Target, 2-amino-1-hydroxyethylphosphonate dioxygenase (glycine-forming), from Bacteria: MPTPAQIIDSTFALYAHHGSDDYIGEAITQLEHMSQAAQLAMAEGFDDEVVLAAFFHDIGHLCGGDASMGGYGVVSHERIGAEYLRRCGFGERMARLVQYHVEAKRYLTLRQAGYYQRLSEASRRTLEYQGGVMSEAEADAFERDPLFEVSLRMREWDERAKEVGVPVVDLDGLKQRALALL
Starting binder, a nanobody numbered sequentially along its chain: QVQLVESGGGVVQPGRSLRLSCAASGSISNIILLGWYRQAPGKQRELVASIITDVDFINYADSVKGRFTISRDNSKNTMYLQMNSLKPEDTAVYYCYALSVEYLSGGSYTVSEYWGQGTQVTVSS

Here is the predicted structure of the unmutated complex.
Amino acid sequence: MPTPAQIIDSTFALYAHHGSDDYIGEAITQLEHMSQAAQLAMAEGFDDEVVLAAFFHDIGHLCGGDASMGGYGVVSHERIGAEYLRRCGFGERMARLVQYHVEAKRYLTLRQAGYYQRLSEASRRTLEYQGGVMSEAEADAFERDPLFEVSLRMREWDERAKEVGVPVVDLDGLKQRALALL
Amino acid sequence: QVQLVESGGGVVQPGRSLRLSCAASGSISNIILLGWYRQAPGKQRELVASIITDVDFINYADSVKGRFTISRDNSKNTMYLQMNSLKPEDTAVYYCYALSVEYLSGGSYTVSEYWGQGTQVTVSS
Repeated sequence: MPTPAQIIDSTFALYAHHGSDDYIGEAITQLEHMSQAAQLAMAEGFDDEVVLAAFFHDIGHLCGGDASMGGYGVVSHERIGAEYLRRCGFGERMARLVQYHVEAKRYLTLRQAGYYQRLSEASRRTLEYQGGVMSEAEADAFERDPLFEVSLRMREWDERAKEVGVPVVDLDGLKQRALALL
Repeated sequence: QVQLVESGGGVVQPGRSLRLSCAASGSISNIILLGWYRQAPGKQRELVASIITDVDFINYADSVKGRFTISRDNSKNTMYLQMNSLKPEDTAVYYCYALSVEYLSGGSYTVSEYWGQGTQVTVSS
């Protein structure tokens, strides 16, 4: 049976190998994108579970996947990432926050005027593969989810985490935070 | 140098099965990901199935879910791909893949990729 330390080391080794790959449709790497999301969560004062959910939010692209959304990443990466994190032993709050970052996009395209037009081309193109604009019934259910508000914050960080030239977060520090949650 | 070797490819009729095997020529320590990839003529290489080994997390391409099964036998250092209900669109060269890590003192590590040479699978009437 692998130890928590071994699981964390292997998970972060996936980032070292695949994280230098270009973030699909953007000028930054996948590691840079996920690092910036974690930094934004930290800057807003969220707990480690939310910070690591922000860091891991796109980890499904690193689980051996290839481009399958017309060159825009792995279909269902949010679901794949959430399941991988559950398998690692992380809690449901983290897994659901990772899964819901796509649901938050679908929600905002329904409920926020102008949101669709403000999406990057990559985010707009992937929406079609991800189930499209949320239905009214889906949106009503999502609004009642206890994680609704944090999921909207997660989506905001995902949208903003595209800055060129921002240094990658202290990965050893994140490893220690992740290890403490197992 | 350690090499991965595929076997089990061939020509089969639609609806039939094949089982691919992948063996290493020597030891590969600390494998963190195992996988099968395929490449059809004129197409990009694509994932078929993968295992993240520490937690046995298995991922399949949507096109093969329910038909293909990845497995491994650690005692034989061998990975398998059971391919059932084969379709003409499964025609491709199939490659096995391993990603390993070696942890160094001071918390750093080296990552190594291993690819097989490929085995042809042809599904035609």

The structures here are computed models and the outcomes are scores of the modelled interfaces; nothing was measured.

The first reference is the starting binder. Its S50, in CDR2, uses its side chain to hydrogen-bond to the backbone of the target's C63. Is the S50R variant a stronger binder than the reference?

Prediction: No, equivalent. R50 hydrogen-bonds to the backbone of L62 instead and packs against C63, while the binder's L47 loses its contact with G64. The likely reading is that the gains and losses roughly cancel. The reference stays as it was.

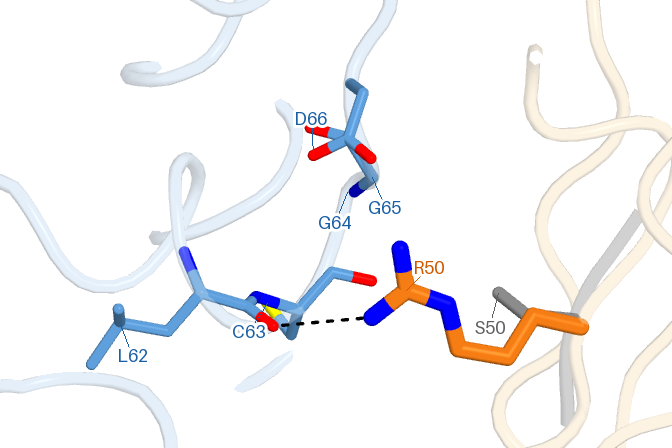
Close-up of S50R, with the old side chain in gray, the new one in orange and target residues, including L62, C63 and G64, in blue. In every panel, a dashed line is a polar contact in that particular model; the text counts only contacts that most of the models share.

F57, also in CDR2, lays its aromatic ring against the target's C63, I80, E83 and Y84. Rate F57K as positive, negative or null for affinity.

Prediction: Negative, most likely, and by a large margin. The model does not place K57 reliably, so no new contacts can be read. A plausible reason is that lysine gives up a broad aromatic surface for a flexible, charged chain. The reference is unchanged.

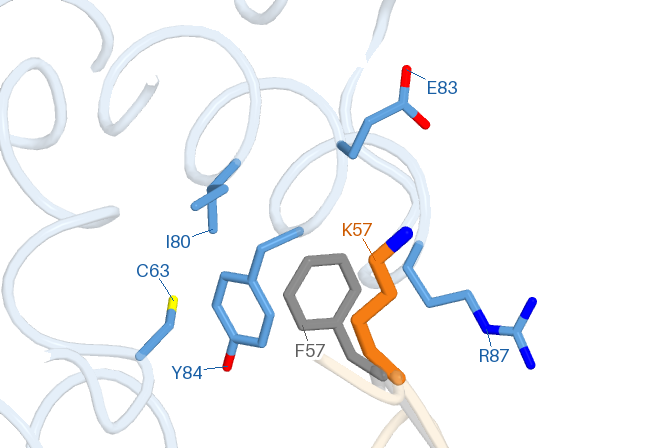
F57K laid onto the earlier design's pose, with target residues C63, I80, E83, Y84 and R87.

L99 sits in CDR3 and packs against the target's H17. With respect to the target, would you kindly say whether the L99P variant is predicted to be an improvement on the reference?

Prediction: No, a step backward. P99 has no dependable position in the model. Proline is smaller than leucine and restricts the backbone, which may not suit this loop. The edit is dropped.

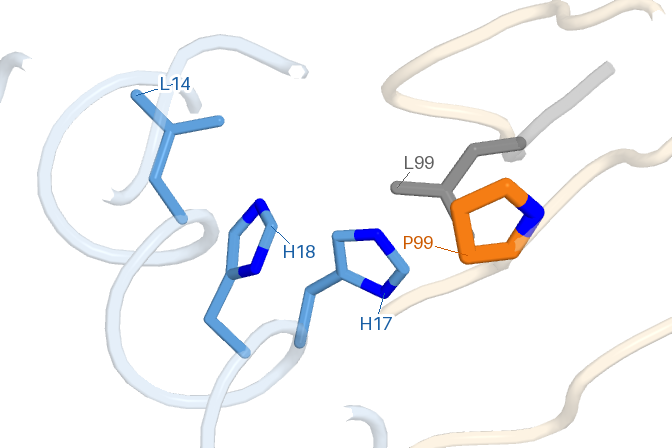
Close-up of L99P, with target residues L14, H17 and H18.

Y109, further along CDR3, hydrogen-bonds through its side chain to the backbone of the target's F12 and packs against A13 and A16. Is Y109P deleterious to binding of the target?

Prediction: Yes, deleterious. The model gives no trustworthy placement for P109. Proline has neither the aromatic ring nor the hydroxyl of tyrosine, so both kinds of contact are probably lost. Y109 stays in the reference.

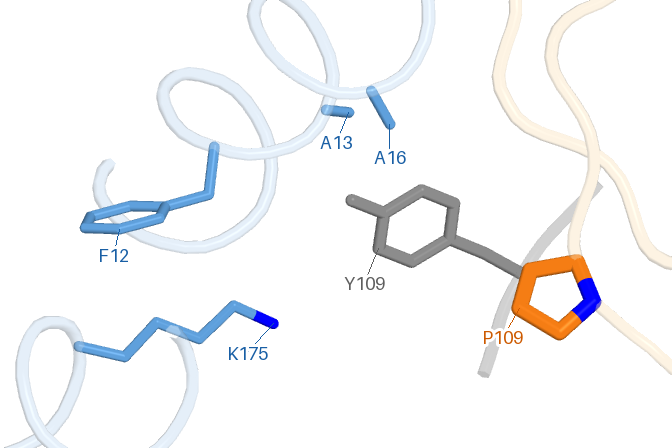
Y109P laid onto the earlier design's pose, with target residues F12, A13, A16 and K175.

E113, near the end of CDR3, both hydrogen-bonds to and packs against the target's H17. Would E113P be a gain or a loss for binding to the target?

Prediction: Neither one. P113 still packs against H17 but no longer hydrogen-bonds to it. This suggests that the hydrogen bond adds little here. The reference keeps E113.

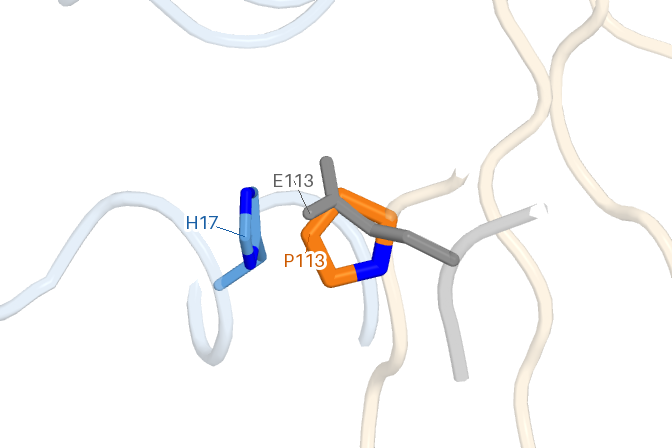
Close-up of E113P, with target residue H17.

Two CDR3 positions now change together, L99N/Y109M. In the reference, L99 packs against H17, while Y109 hydrogen-bonds to the backbone of F12 and packs against A13 and A16. Would this pair help or hurt the interaction with the target?

Prediction: Hurt, and badly. Neither new residue is placed with confidence. Asparagine is more polar than leucine, and methionine lacks tyrosine's ring and hydroxyl, so either edit could contribute; the pair cannot say how much each costs. The reference stands.

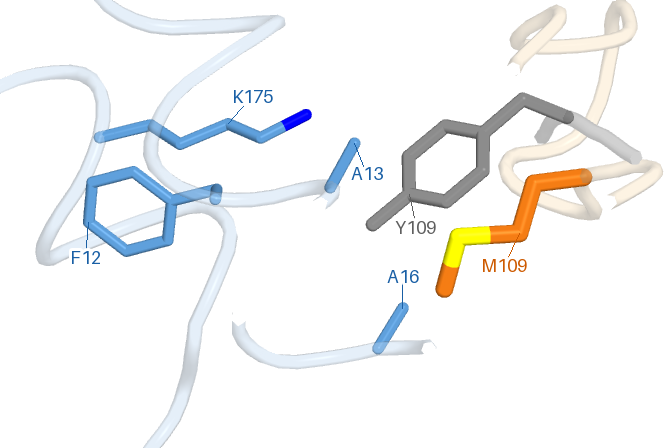
Y109M laid onto the earlier design's pose, with target residues F12, A13, A16 and K175.

Another CDR3 pair is Y109R/V111Y. Y109 has the F12, A13 and A16 contacts already described, and V111 packs against H17. Is this variant a stronger binder than the reference?

Prediction: No, weaker. The model settles on no clear position for R109 or Y111. Arginine replaces an aromatic side chain with a charged one, which may be part of the problem, but the share due to V111Y is unknown. Neither edit is kept.

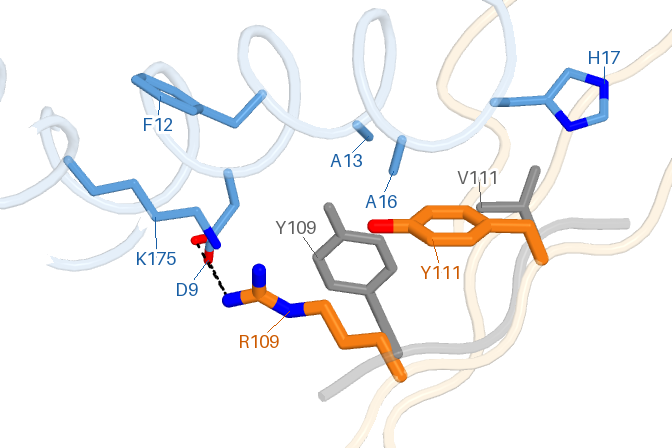
Close-up of Y109R/V111Y, with target residues including D9, F12, A13, A16 and H17.

Back in CDR2, D54 packs against the target's P2 and hydrogen-bonds to S10. Rate D54V as positive, negative or null for affinity.

Prediction: Positive, most likely, and by a large margin. V54 packs against Q6, I7 and S10. Nearby, the binder's I52 gains contact with L14, V55 with C88 and N59 with I80. Valine's uncharged, nonpolar side chain probably suits the surface around I7 better than aspartate's charge, enough to outweigh the lost hydrogen bond. The reference now carries V54.

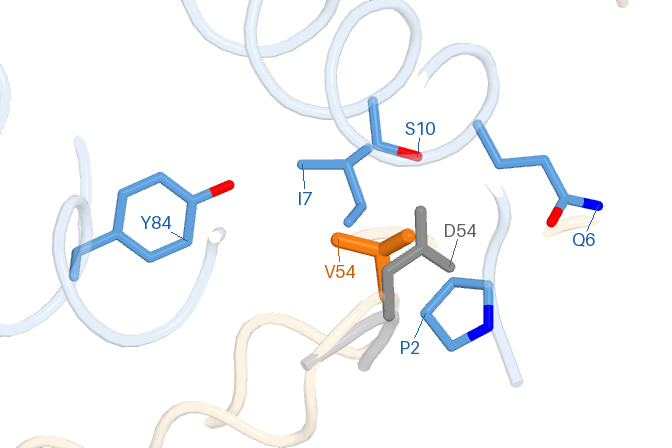
Close-up of D54V, with target residues P2, Q6, I7, S10 and Y84.

Next to it, V55 packs against the target's I7, Y84, R87 and C88, and its own backbone hydrogen-bonds to R87. With respect to the target, would you kindly say whether the V55Y variant is predicted to be an improvement on the reference?

Prediction: No, a large step backward. Y55 cannot be located confidently. Tyrosine is much bulkier than valine, and a position with this many neighbors may not have room for it. V55 remains.

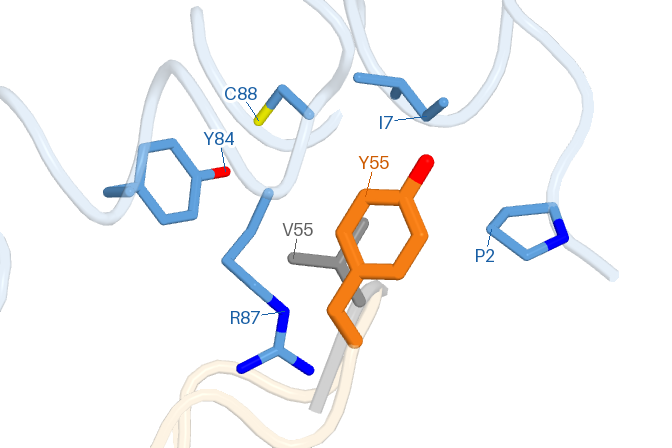
Close-up of V55Y, with target residues P2, I7, Y84, R87 and C88.

N59, at the far end of CDR2, packs against the target's I80. Is N59M deleterious to binding of the target?

Prediction: No, it is neutral. M59 keeps I80 and adds C63, but V55 loses its contact with C88. The longer, less polar side chain probably gains about as much as is lost nearby. The reference keeps N59.

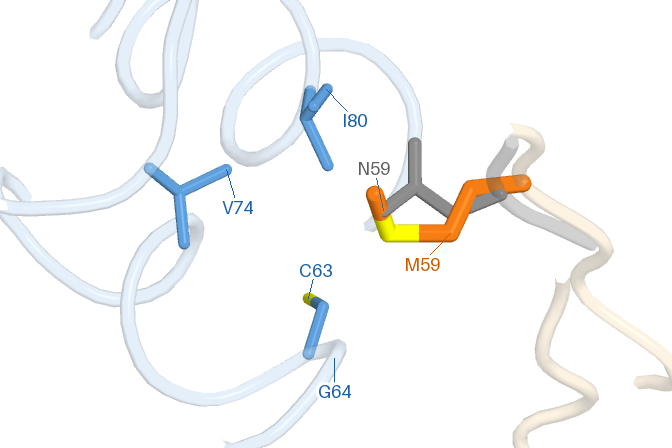
Close-up of N59M, with target residues C63, G64, V74 and I80.

V111, in CDR3, packs against the target's H17. Would V111T on its own be a gain or a loss for binding to the target?

Prediction: A gain. T111 still packs against H17 and also hydrogen-bonds to it. Threonine is close to valine in size but carries a hydroxyl, so it can plausibly add a polar contact without giving up the packing. T111 joins V54 in the reference.

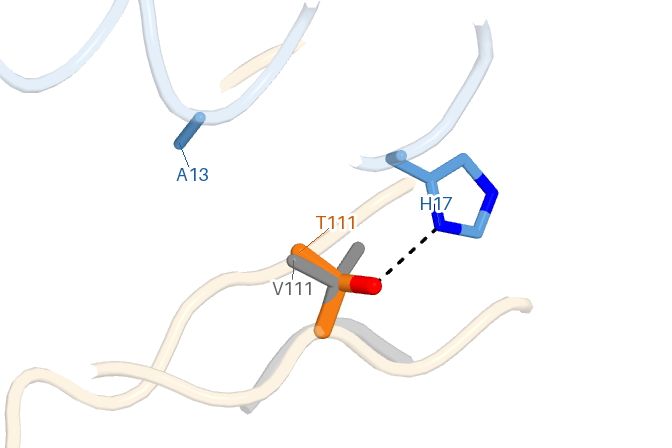
Close-up of V111T, with target residues A13 and H17.

F57 now packs against R87 as well as C63, I80, E83 and Y84. Would F57H help or hurt the interaction with the target?

Prediction: Hurt. H57 keeps every one of those packing contacts and even adds a side-chain hydrogen bond to the backbone of I80, though V54 loses Q6. The contacts alone do not explain the drop; one possibility is that histidine's more polar ring suits this patch less than phenylalanine's. F57 stays.

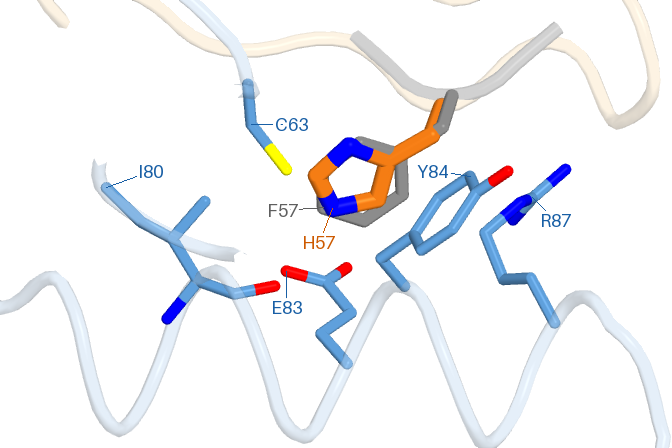
Close-up of F57H, with target residues C63, I80, E83, Y84 and R87.

The next CDR3 pair is L99R/V101A. L99 packs against H17, and V101 only grazes A13. Is this variant a stronger binder than the reference?

Prediction: Yes, stronger. The new side chains do little themselves: R99 lightly meets L14 and H18, and A101 still just grazes A13. The larger changes are elsewhere in the loop. Y103 leaves D9 and hydrogen-bonds to D172, as does the backbone of G107, while Y109 moves its hydrogen bond from the backbone of F12 to that of D9 and gives up A16. The benefit probably comes from this resettled loop, but the pair does not show which edit matters. Both enter the reference.

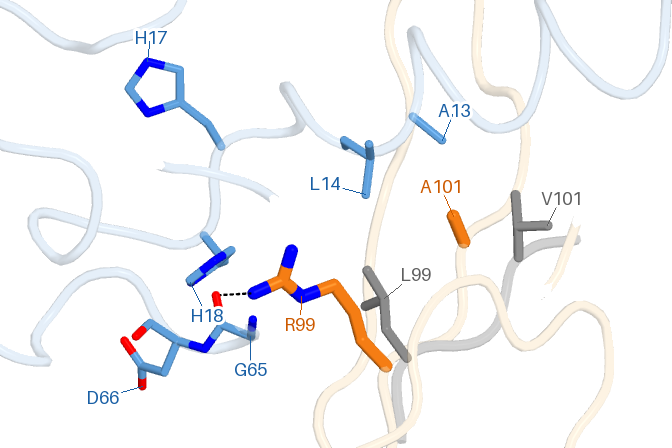
Close-up of L99R/V101A, with target residues including A13, L14, H17 and H18.

Two CDR2 edits come together in S50R/D56P. S50 hydrogen-bonds to the backbone of C63, and D56 comes only slightly into contact with R87. Rate the pair as positive, negative or null for affinity.

Prediction: Negative, most likely, and by a large margin. Neither R50 nor P56 has a reliable position. S50R alone was neutral on the starting binder, which casts suspicion on D56P, where a rigid proline replaces a charge opposite to that of R87. The reference has changed since then, however, so this is not settled. Both edits are dropped.

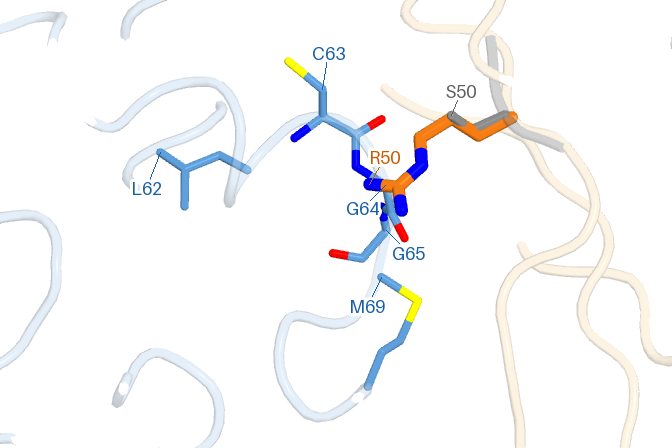
S50R laid onto the earlier design's pose, with target residues including L62, C63 and G64.

I32, in CDR1, packs against the target's A13 and L14, while E113 no longer has a lasting contact with the target. With respect to the target, would you kindly say whether the I32W/E113T variant is predicted to be an improvement on the reference?

Prediction: No, a large step backward. W32 keeps L14 but loses A13, and T113 makes no lasting contact. R99 gains H18, yet Y37 and S50 lose their hydrogen bonds to the backbones of G64 and C63, and N59 loses I80. Tryptophan's bulk may shift the binder, though the pair leaves the role of E113T open. The reference is unchanged.

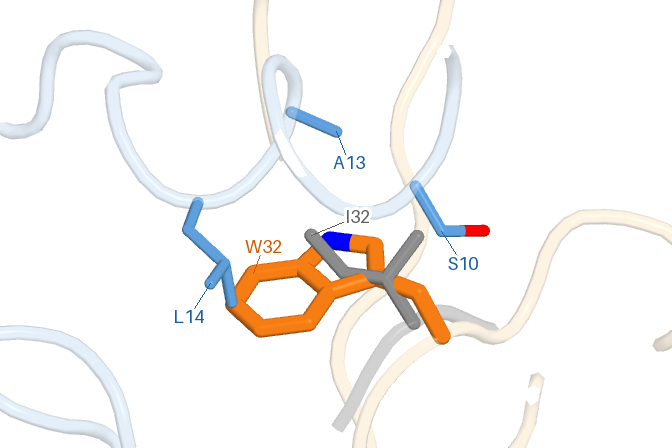
Close-up of I32W, with target residues S10, A13 and L14.

The best design is therefore the starting binder with D54V/V111T/L99R/V101A, predicted to bind far more strongly than the start.

Final binder: QVQLVESGGGVVQPGRSLRLSCAASGSISNIILLGWYRQAPGKQRELVASIITVVDFINYADSVKGRFTISRDNSKNTMYLQMNSLKPEDTAVYYCYARSAEYLSGGSYTTSEYWGQGTQVTVSS

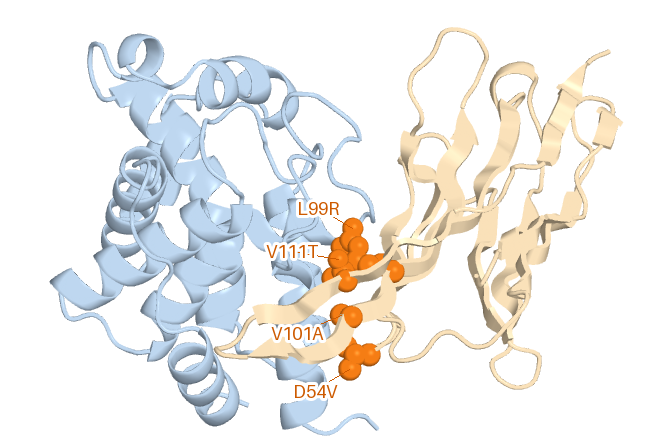
The whole final complex, with the target pale blue, the binder pale orange and the side chains that differ from the start shown as orange spheres.

What this target wants, as far as the predictions show, is a mostly nonpolar CDR2 and a CDR3 that can form polar contacts. At 54, a small nonpolar side chain is favored over a charge, beside I7 and S10. At 55, compact valine is favored over bulky tyrosine. At 57, phenylalanine is favored over both lysine and histidine, against I80, E83, Y84 and R87. Positions 50 and 59 look more tolerant: S50R and N59M were each neutral alone, though S50R failed alongside D56P.

In CDR3, Y109 deserves protection. Every variant that replaced it was predicted to be worse, although only Y109P was tried alone. In the final model it hydrogen-bonds to D9 and K175 and packs against D9, F12 and A13, while Y103 and the backbone of G107 reach D172. Threonine is favored at 111, although its contact with H17 is not a main feature of the final model. At 99, proline looks poor and arginine acceptable, at least when paired with V101A. E113 appears dispensable, judging by the neutral proline edit.

The predictions advise against charge at 57, extra bulk at 55 and proline at 99 or 109. They also urge caution with tryptophan at 32 and proline at 56, which were tried only in pairs.